Engineer: The target is an Spx/MgsR family transcriptional regulator from Bacillota.

Target sequence: MKALLIGYKSCSTCKKTEKFLEEKKIDYKFQDVKEEKPEKDQIKDLYEKSGLEIKKFFNTSGQIYRKLNLKDKLKDMTEDEKLDLLASDGMLLKRPILVYGDDVVVGRLNIEKYFEK

Starting minibinder: SERMRVINRAQRVAFRVLKRIGGEAADRLHRRIIRGIERLSDRDIETLRRIIERELGGRRPEDEEAAERRVFDELVALLRRRGLLQ

A model of the two together, with the target as the first chain:
Amino acid sequence: MKALLIGYKSCSTCKKTEKFLEEKKIDYKFQDVKEEKPEKDQIKDLYEKSGLEIKKFFNTSGQIYRKLNLKDKLKDMTEDEKLDLLASDGMLLKRPILVYGDDVVVGRLNIEKYFEK
Amino acid sequence: SERMRVINRAQRVAFRVLKRIGGEAADRLHRRIIRGIERLSDRDIETLRRIIERELGGRRPEDEEAAERRVFDELVALLRRRGLLQ
Repeated sequence: MKALLIGYKSCSTCKKTEKFLEEKKIDYKFQDVKEEKPEKDQIKDLYEKSGLEIKKFFNTSGQIYRKLNLKDKLKDMTEDEKLDLLASDGMLLKRPILVYGDDVVVGRLNIEKYFEK
Repeated sequence: SERMRVINRAQRVAFRVLKRIGGEAADRLHRRIIRGIERLSDRDIETLRRIIERELGGRRPEDEEAAERRVFDELVALLRRRGLLQ
């Protein structure tokens, strides 16, 4: 089974996750959010398969999130508007995200727990 | 881990059931369920795994929504018994 790891190639957390997957011998493909920006349909699928609330898909520690004052603005946006926003700039997307079969796992620590014995 | 796979499957079931219902109350319940699931003991996760396998292990397309609802109802009951749905 081949995993998909969505992230940003220069992000230290994403690099640590790649190293973890390689140490665990997990076959995976890396999708870079800038070079292969996730489209709206892909983000919607990630969200729906994850079972998580959509806010978990926002990179809340990023500069773009802060500059756009999204903490205050997201509560007034529809779910579809939030998906459009996430699709507009891959750097807004929380990373890394693992897709493994039907499972979608967000964040390095959760990905590591996913593969822990 | 088996724990994380069960958690992911249960979260997906709860998402699908609650999105079919819709509304602010369903969204609030969804967030509470997510938080509760993450706090279940390994023993309770094994109970949840068995419930999921019983209801969703076979494939009957016309029955899928009903099976998901039965899993959802059992999940809610479990969380309430553990005081994790607050």

Analyst: All structures and outcomes here come from computed predictions, not from measurements.

Engineer: Round 1 is R5A. In the starting design, our reference, R5 in the binder's first helix rests against target Y114. What does alanine do?

Analyst: Predicted affinity is far lower, and the binder has no reliable placement on the target. Arginine's long side chain can lie across an aromatic ring, and a methyl group probably cannot replace that contact.

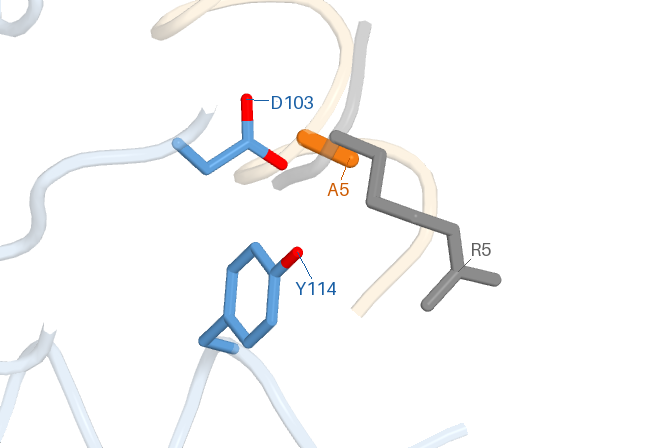
R5A near target D103 and Y114, with the old side chain gray, the new one orange and target residues blue. In every panel, a dashed line is a polar contact in that particular model; the text counts only contacts that most of the models share.

Engineer: Round 2 is S1D, at the binder's N-terminus. S1 hydrogen-bonds to the backbone of target K113, and its own backbone pairs with that of target Y114.

Analyst: That brings a large predicted loss, and the binding mode becomes uncertain. Aspartate cannot donate a hydrogen bond as serine's hydroxyl can, and its charge may sit poorly beside backbone carbonyls.

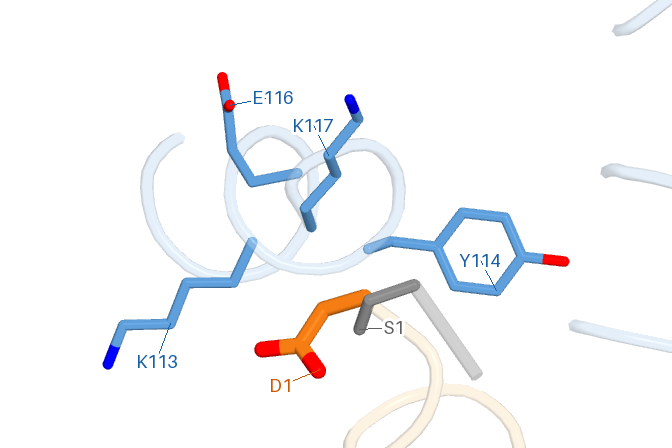
S1D with target K113, Y114, E116 and K117.

Engineer: Round 3 replaces that same hydrogen-bonding serine with tryptophan. How does S1W compare?

Analyst: It is inferior by the score. W1 lies against target Y100 and F115 and makes a backbone hydrogen bond with target E116, but the bonds to K113 and Y114 are gone. The added packing apparently does not make up for them.

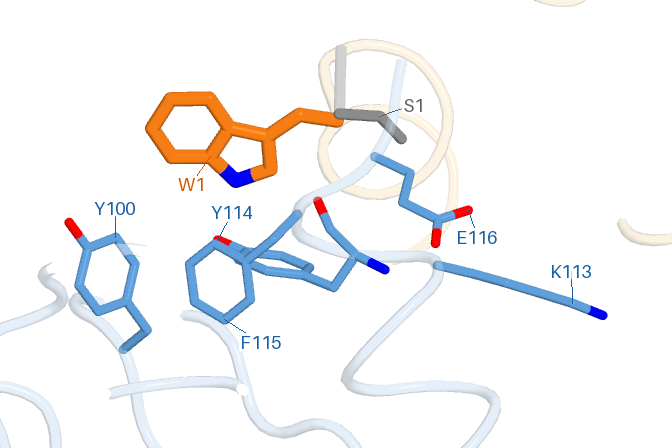
S1W with target Y100, K113, Y114, F115 and E116.

Engineer: Round 4 is R5F, putting a ring where the binder's arginine meets target Y114.

Analyst: It is predicted to diminish binding sharply, and no dependable complex emerges. Two aromatic rings can stack, but that possibility is not enough here. Arginine's reach, flexibility or charge may be what matters.

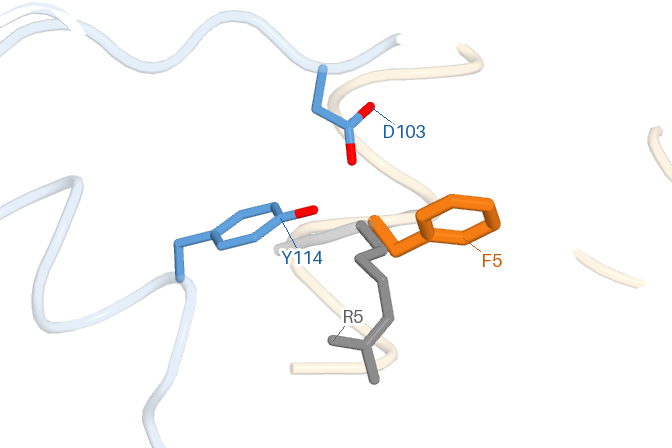
R5F beside target D103 and Y114.

Engineer: Round 5 moves to the binder's second helix, where I34 touches target L52. What about I34M?

Analyst: Predicted affinity is lower. M34 still touches L52, so the contacts alone don't explain the drop. Perhaps the stiffer, branched isoleucine fits against leucine better than flexible methionine does.

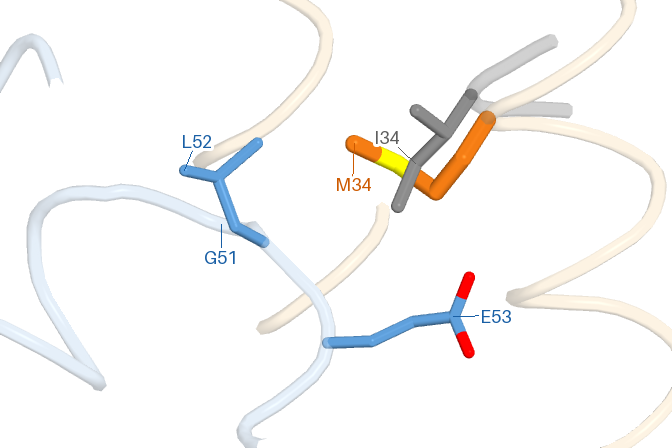
I34M with target G51, L52 and E53.

Engineer: Round 6 is R12Y, in helix 1. Binder R12 lies against target K49 and D102, hydrogen-bonds to the D102 backbone and forms a salt bridge with target D103.

Analyst: The predicted loss is large, with no trustworthy docking arrangement. Tyrosine has no positive charge to offer D103, and its rigid ring probably cannot follow arginine's path to the target backbone.

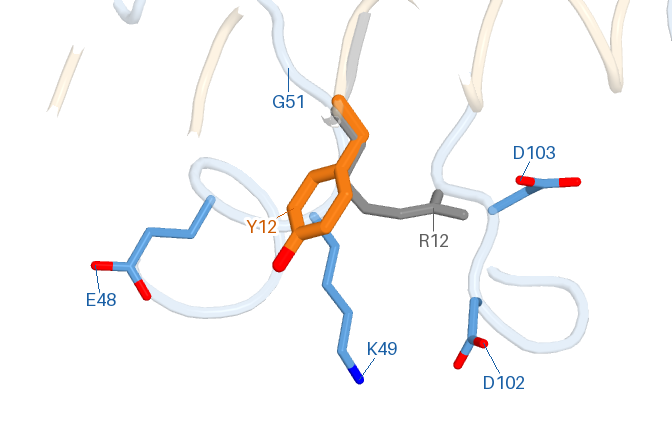
R12Y, laid onto the earlier design's pose, with target E48, K49, G51, D102 and D103.

Engineer: Round 7 is Q11N. Binder Q11, also in helix 1, sits against target G51. Does a shorter amide matter?

Analyst: It gives a predicted gain, and the Q11N design becomes the reference. N11 still meets G51, so no new partner accounts for this. Glycine leaves the target backbone exposed, and an amide shorter by one methylene may fit against it more comfortably.

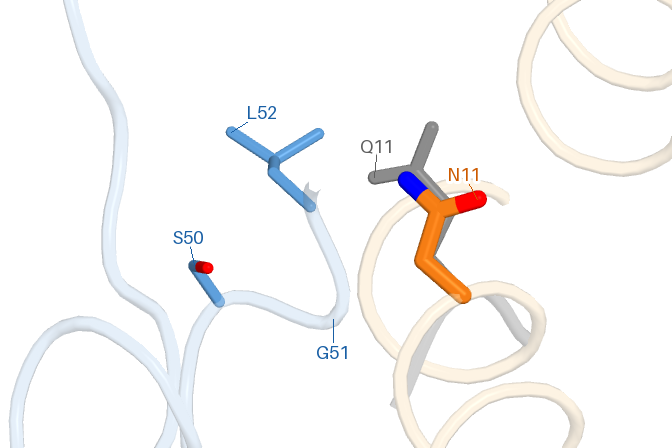
Q11N with target S50, G51 and L52.

Engineer: With Q11N carried forward, round 8 is R5E, reversing the charge of the binder residue that leans on target Y114.

Analyst: This is predicted to be strongly deleterious, leaving the binder's position unresolved. Repulsion from nearby target D103 could contribute. But uncharged alanine and phenylalanine also fare badly, so losing arginine itself is the simpler explanation.

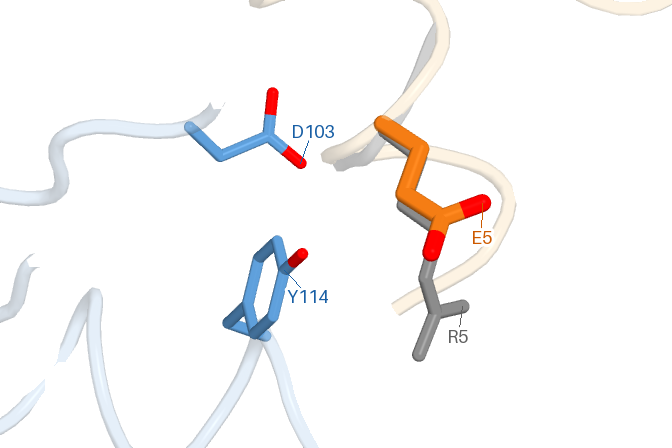
R5E, superimposed on the earlier design's pose, with target D103 and Y114.

Engineer: Round 9 is R35E, in helix 2. Binder R35 has no consistent contact with the target. What happens?

Analyst: Predicted affinity is higher, making Q11N/R35E the reference. E35 has no lasting target partner either, so direct contacts don't explain the gain. A glutamate might ease repulsion within this arginine-rich helix, or influence how binder R31, one turn away, faces the target.

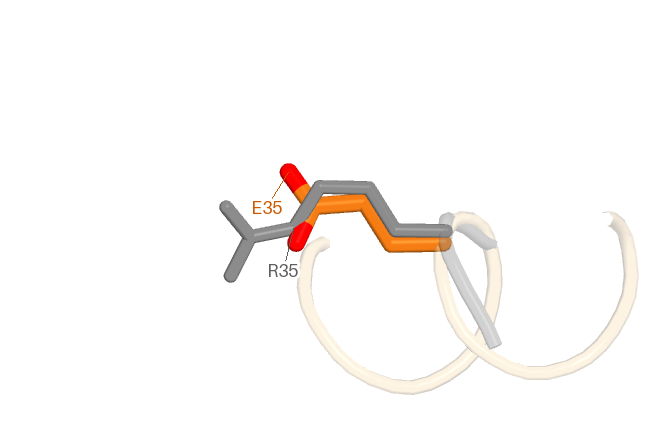
R35E, with no target residue close enough to be drawn.

Engineer: Round 10 makes the same swap nearby, R32E. That binder arginine also lacks a regular partner on the target.

Analyst: It is predicted to be neutral and is not kept. E32 stays out of the interface. This suggests that making helix 2 less positive does not help at every position, at least once E35 is present.

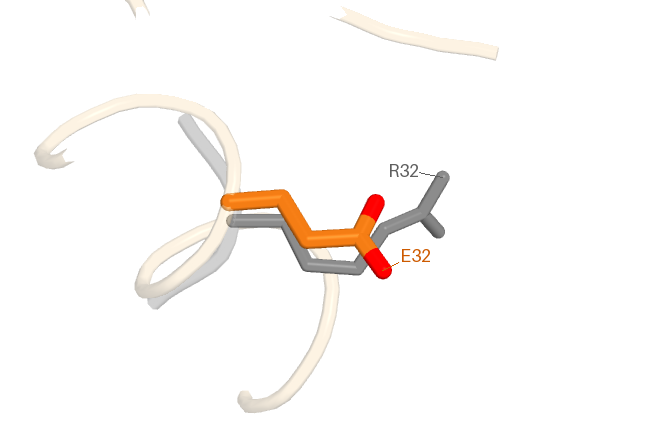
R32E, with no target residue within drawing range.

Engineer: Round 11 is R59A, in a binder loop, where the arginine makes no sustained contact with the target.

Analyst: Predicted affinity is about the same, so the reference stands. A59 does not engage the target either, and the interface seems to depend little on this side chain.

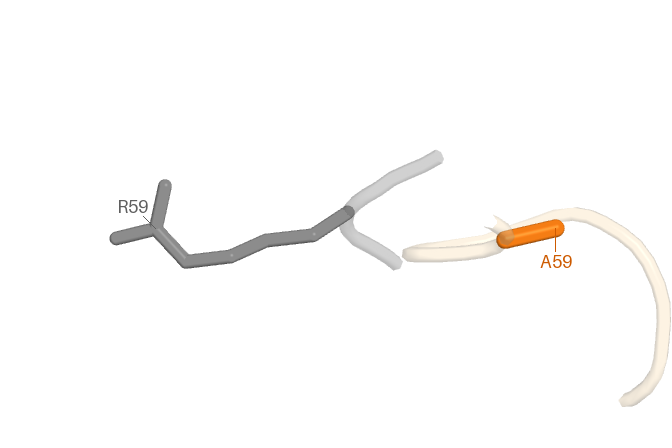
R59A, with the old binder laid onto the new pose and no target residue near enough to show.

Engineer: Round 12 is I33A. Binder I33 adjoins I34 in helix 2 but has no persistent target contact itself.

Analyst: The two designs are roughly level by the score, and I33 stays. Alanine gains no contact. Successive residues in a helix point in different directions, which is probably why a neighbor of an interface residue can be trimmed with so little effect.

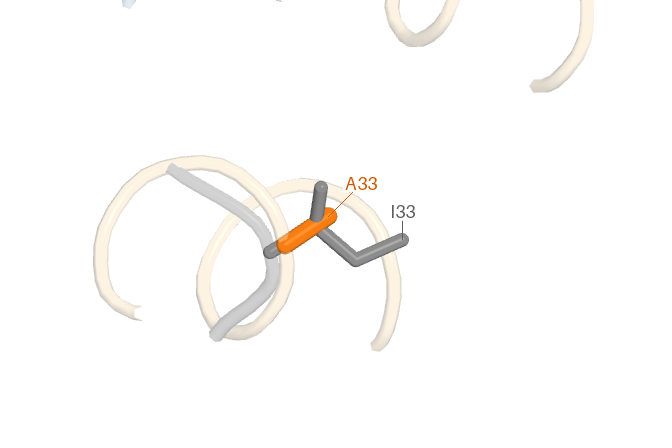
I33A, with no target residue close enough to appear.

Engineer: Round 13 is R12K. It keeps the positive charge where the binder's arginine meets target K49, the D102 backbone and D103. How does lysine do?

Analyst: It is far inferior by the score. K12 retains the K49 contact, the hydrogen bond to the D102 backbone and the D103 salt bridge, losing only the packing against D102. That hardly explains so large a drop. Arginine's flat guanidinium group may hold several partners in a geometry that lysine's single amine cannot match.

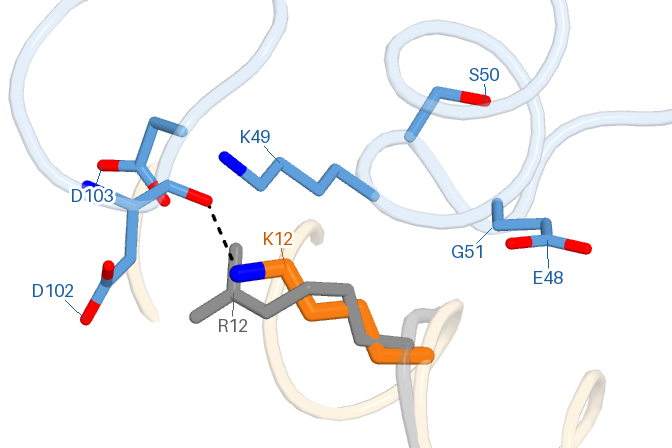
R12K with target E48, K49, S50, G51, D102 and D103.

Engineer: Round 14 is F15G. In helix 1, the ring of binder F15 covers target Y47, E48 and G51.

Analyst: Predicted affinity falls steeply. G15 only grazes G51, and the contacts with Y47 and E48 disappear. Losing the surface buried by the ring is the likely cause, and glycine may also loosen the helix that carries much of the interface.

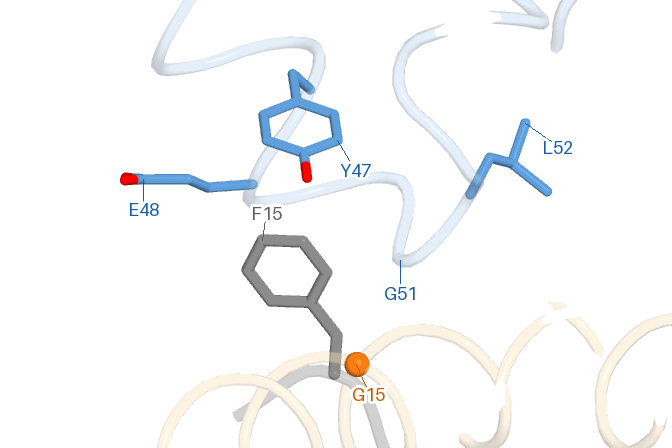
F15G with target Y47, E48, G51 and L52.

Engineer: Round 15 is N8R. Binder N8, in helix 1, touches target D103. What does a positive charge do beside that aspartate?

Analyst: It is predicted to diminish binding greatly, and the complex has no well-defined arrangement. A nearby opposite charge does not guarantee a useful salt bridge. D103 already pairs with binder R12, and another long side chain between binder R5 and R12 may crowd them.

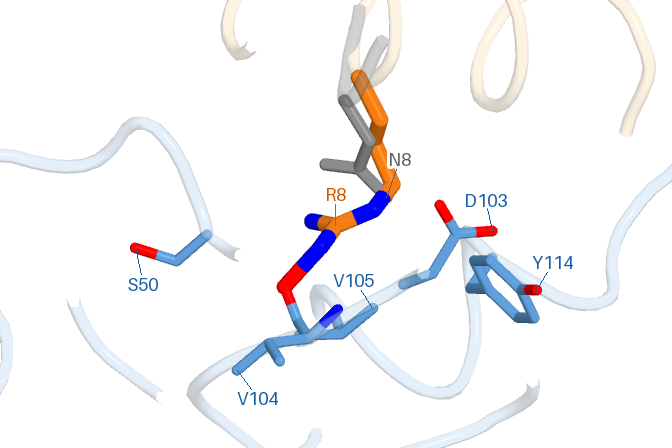
N8R with target S50, D103, V104, V105 and Y114.

Engineer: Round 16 is N8Y, replacing the same small amide against target D103 with an aromatic ring.

Analyst: The result is a predicted loss, though a smaller one than with arginine. Y8 keeps the D103 contact and also reaches target V105 and Y114, but binder S1 loses its hydrogen bond to the backbone of target K113. The extra bulk may displace the binder's N-terminus, so that new contacts here cost an existing one elsewhere.

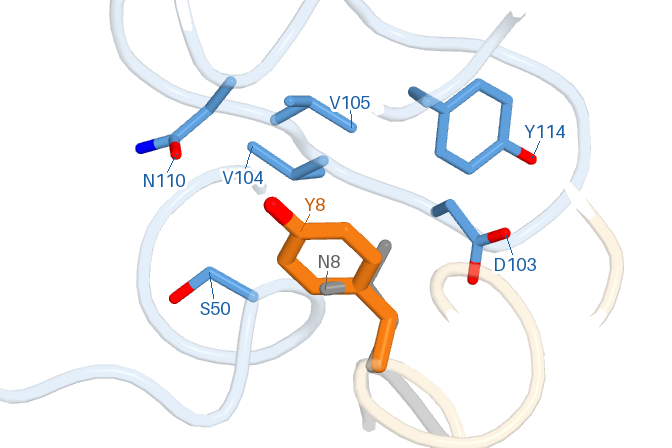
N8Y with target S50, D103, V104, V105, N110 and Y114.

Engineer: Round 17 is R12S, a small polar residue in place of the binder arginine that spans target K49, D102 and D103.

Analyst: Predicted affinity is much lower, and the binder cannot be placed with any certainty. Serine is uncharged and probably too short to reach those partners. Together with tyrosine and lysine, it points to a need for arginine's particular combination of length, charge and shape.

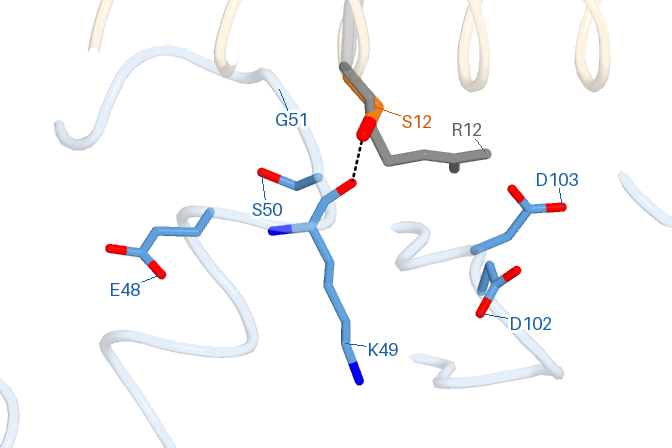
R12S with target E48, K49, S50, G51, D102 and D103.

Engineer: Which design comes out best overall?

Analyst: Q11N/R35E, which is far superior to the start by the score and has a confidently predicted interface.

Its sequence: SERMRVINRANRVAFRVLKRIGGEAADRLHRRIIEGIERLSDRDIETLRRIIERELGGRRPEDEEAAERRVFDELVALLRRRGLLQ

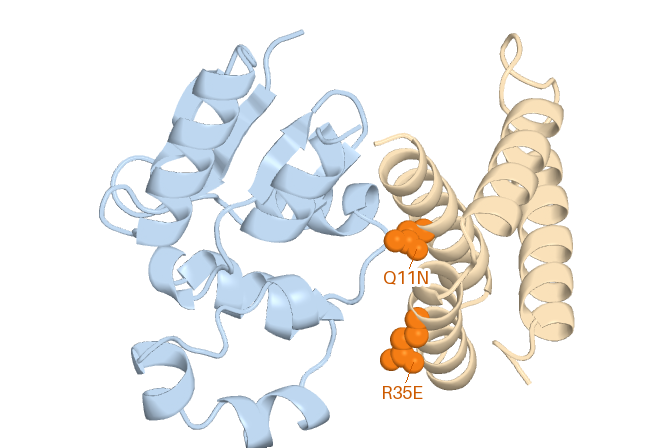
The whole final complex, with the target pale blue, the binder pale orange and the side chains changed by Q11N/R35E as orange spheres.

Engineer: What does this target want from a binder?

Analyst: The predictions favor an interface carried mainly by helix 1. They favor arginine at binder position 12, bonded to the target's D102 backbone and D103 side chain, and arginine at 5, against target Y114. At 15, phenylalanine over target Y47, E48 and G51 is much preferred to glycine, the only alternative tried. Compact asparagines suit position 8, beside target D103, and position 11, beside target G51. Serine suits position 1, which in the best design hydrogen-bonds to the target backbone at K113, Y114 and E116.

In helix 2, they favor isoleucine at 34 against target L52, and glutamate at 35, whose benefit appears indirect. The modelled interface also has binder K19 bonding with target Y47 and E79, binder H30 with the target G51 backbone, and binder R31 with target E53, although R31 lies near the like charge of target K55. Those binder positions are never varied, so their importance is untested.

The predictions disfavor replacing binder R5 or R12, even with lysine at 12, as well as adding bulk at 8, removing the side chain at 15, or using methionine at 34 or aspartate or tryptophan at 1. Binder positions 32, 33 and 59 tolerate the mutations tried, but offer no predicted gain.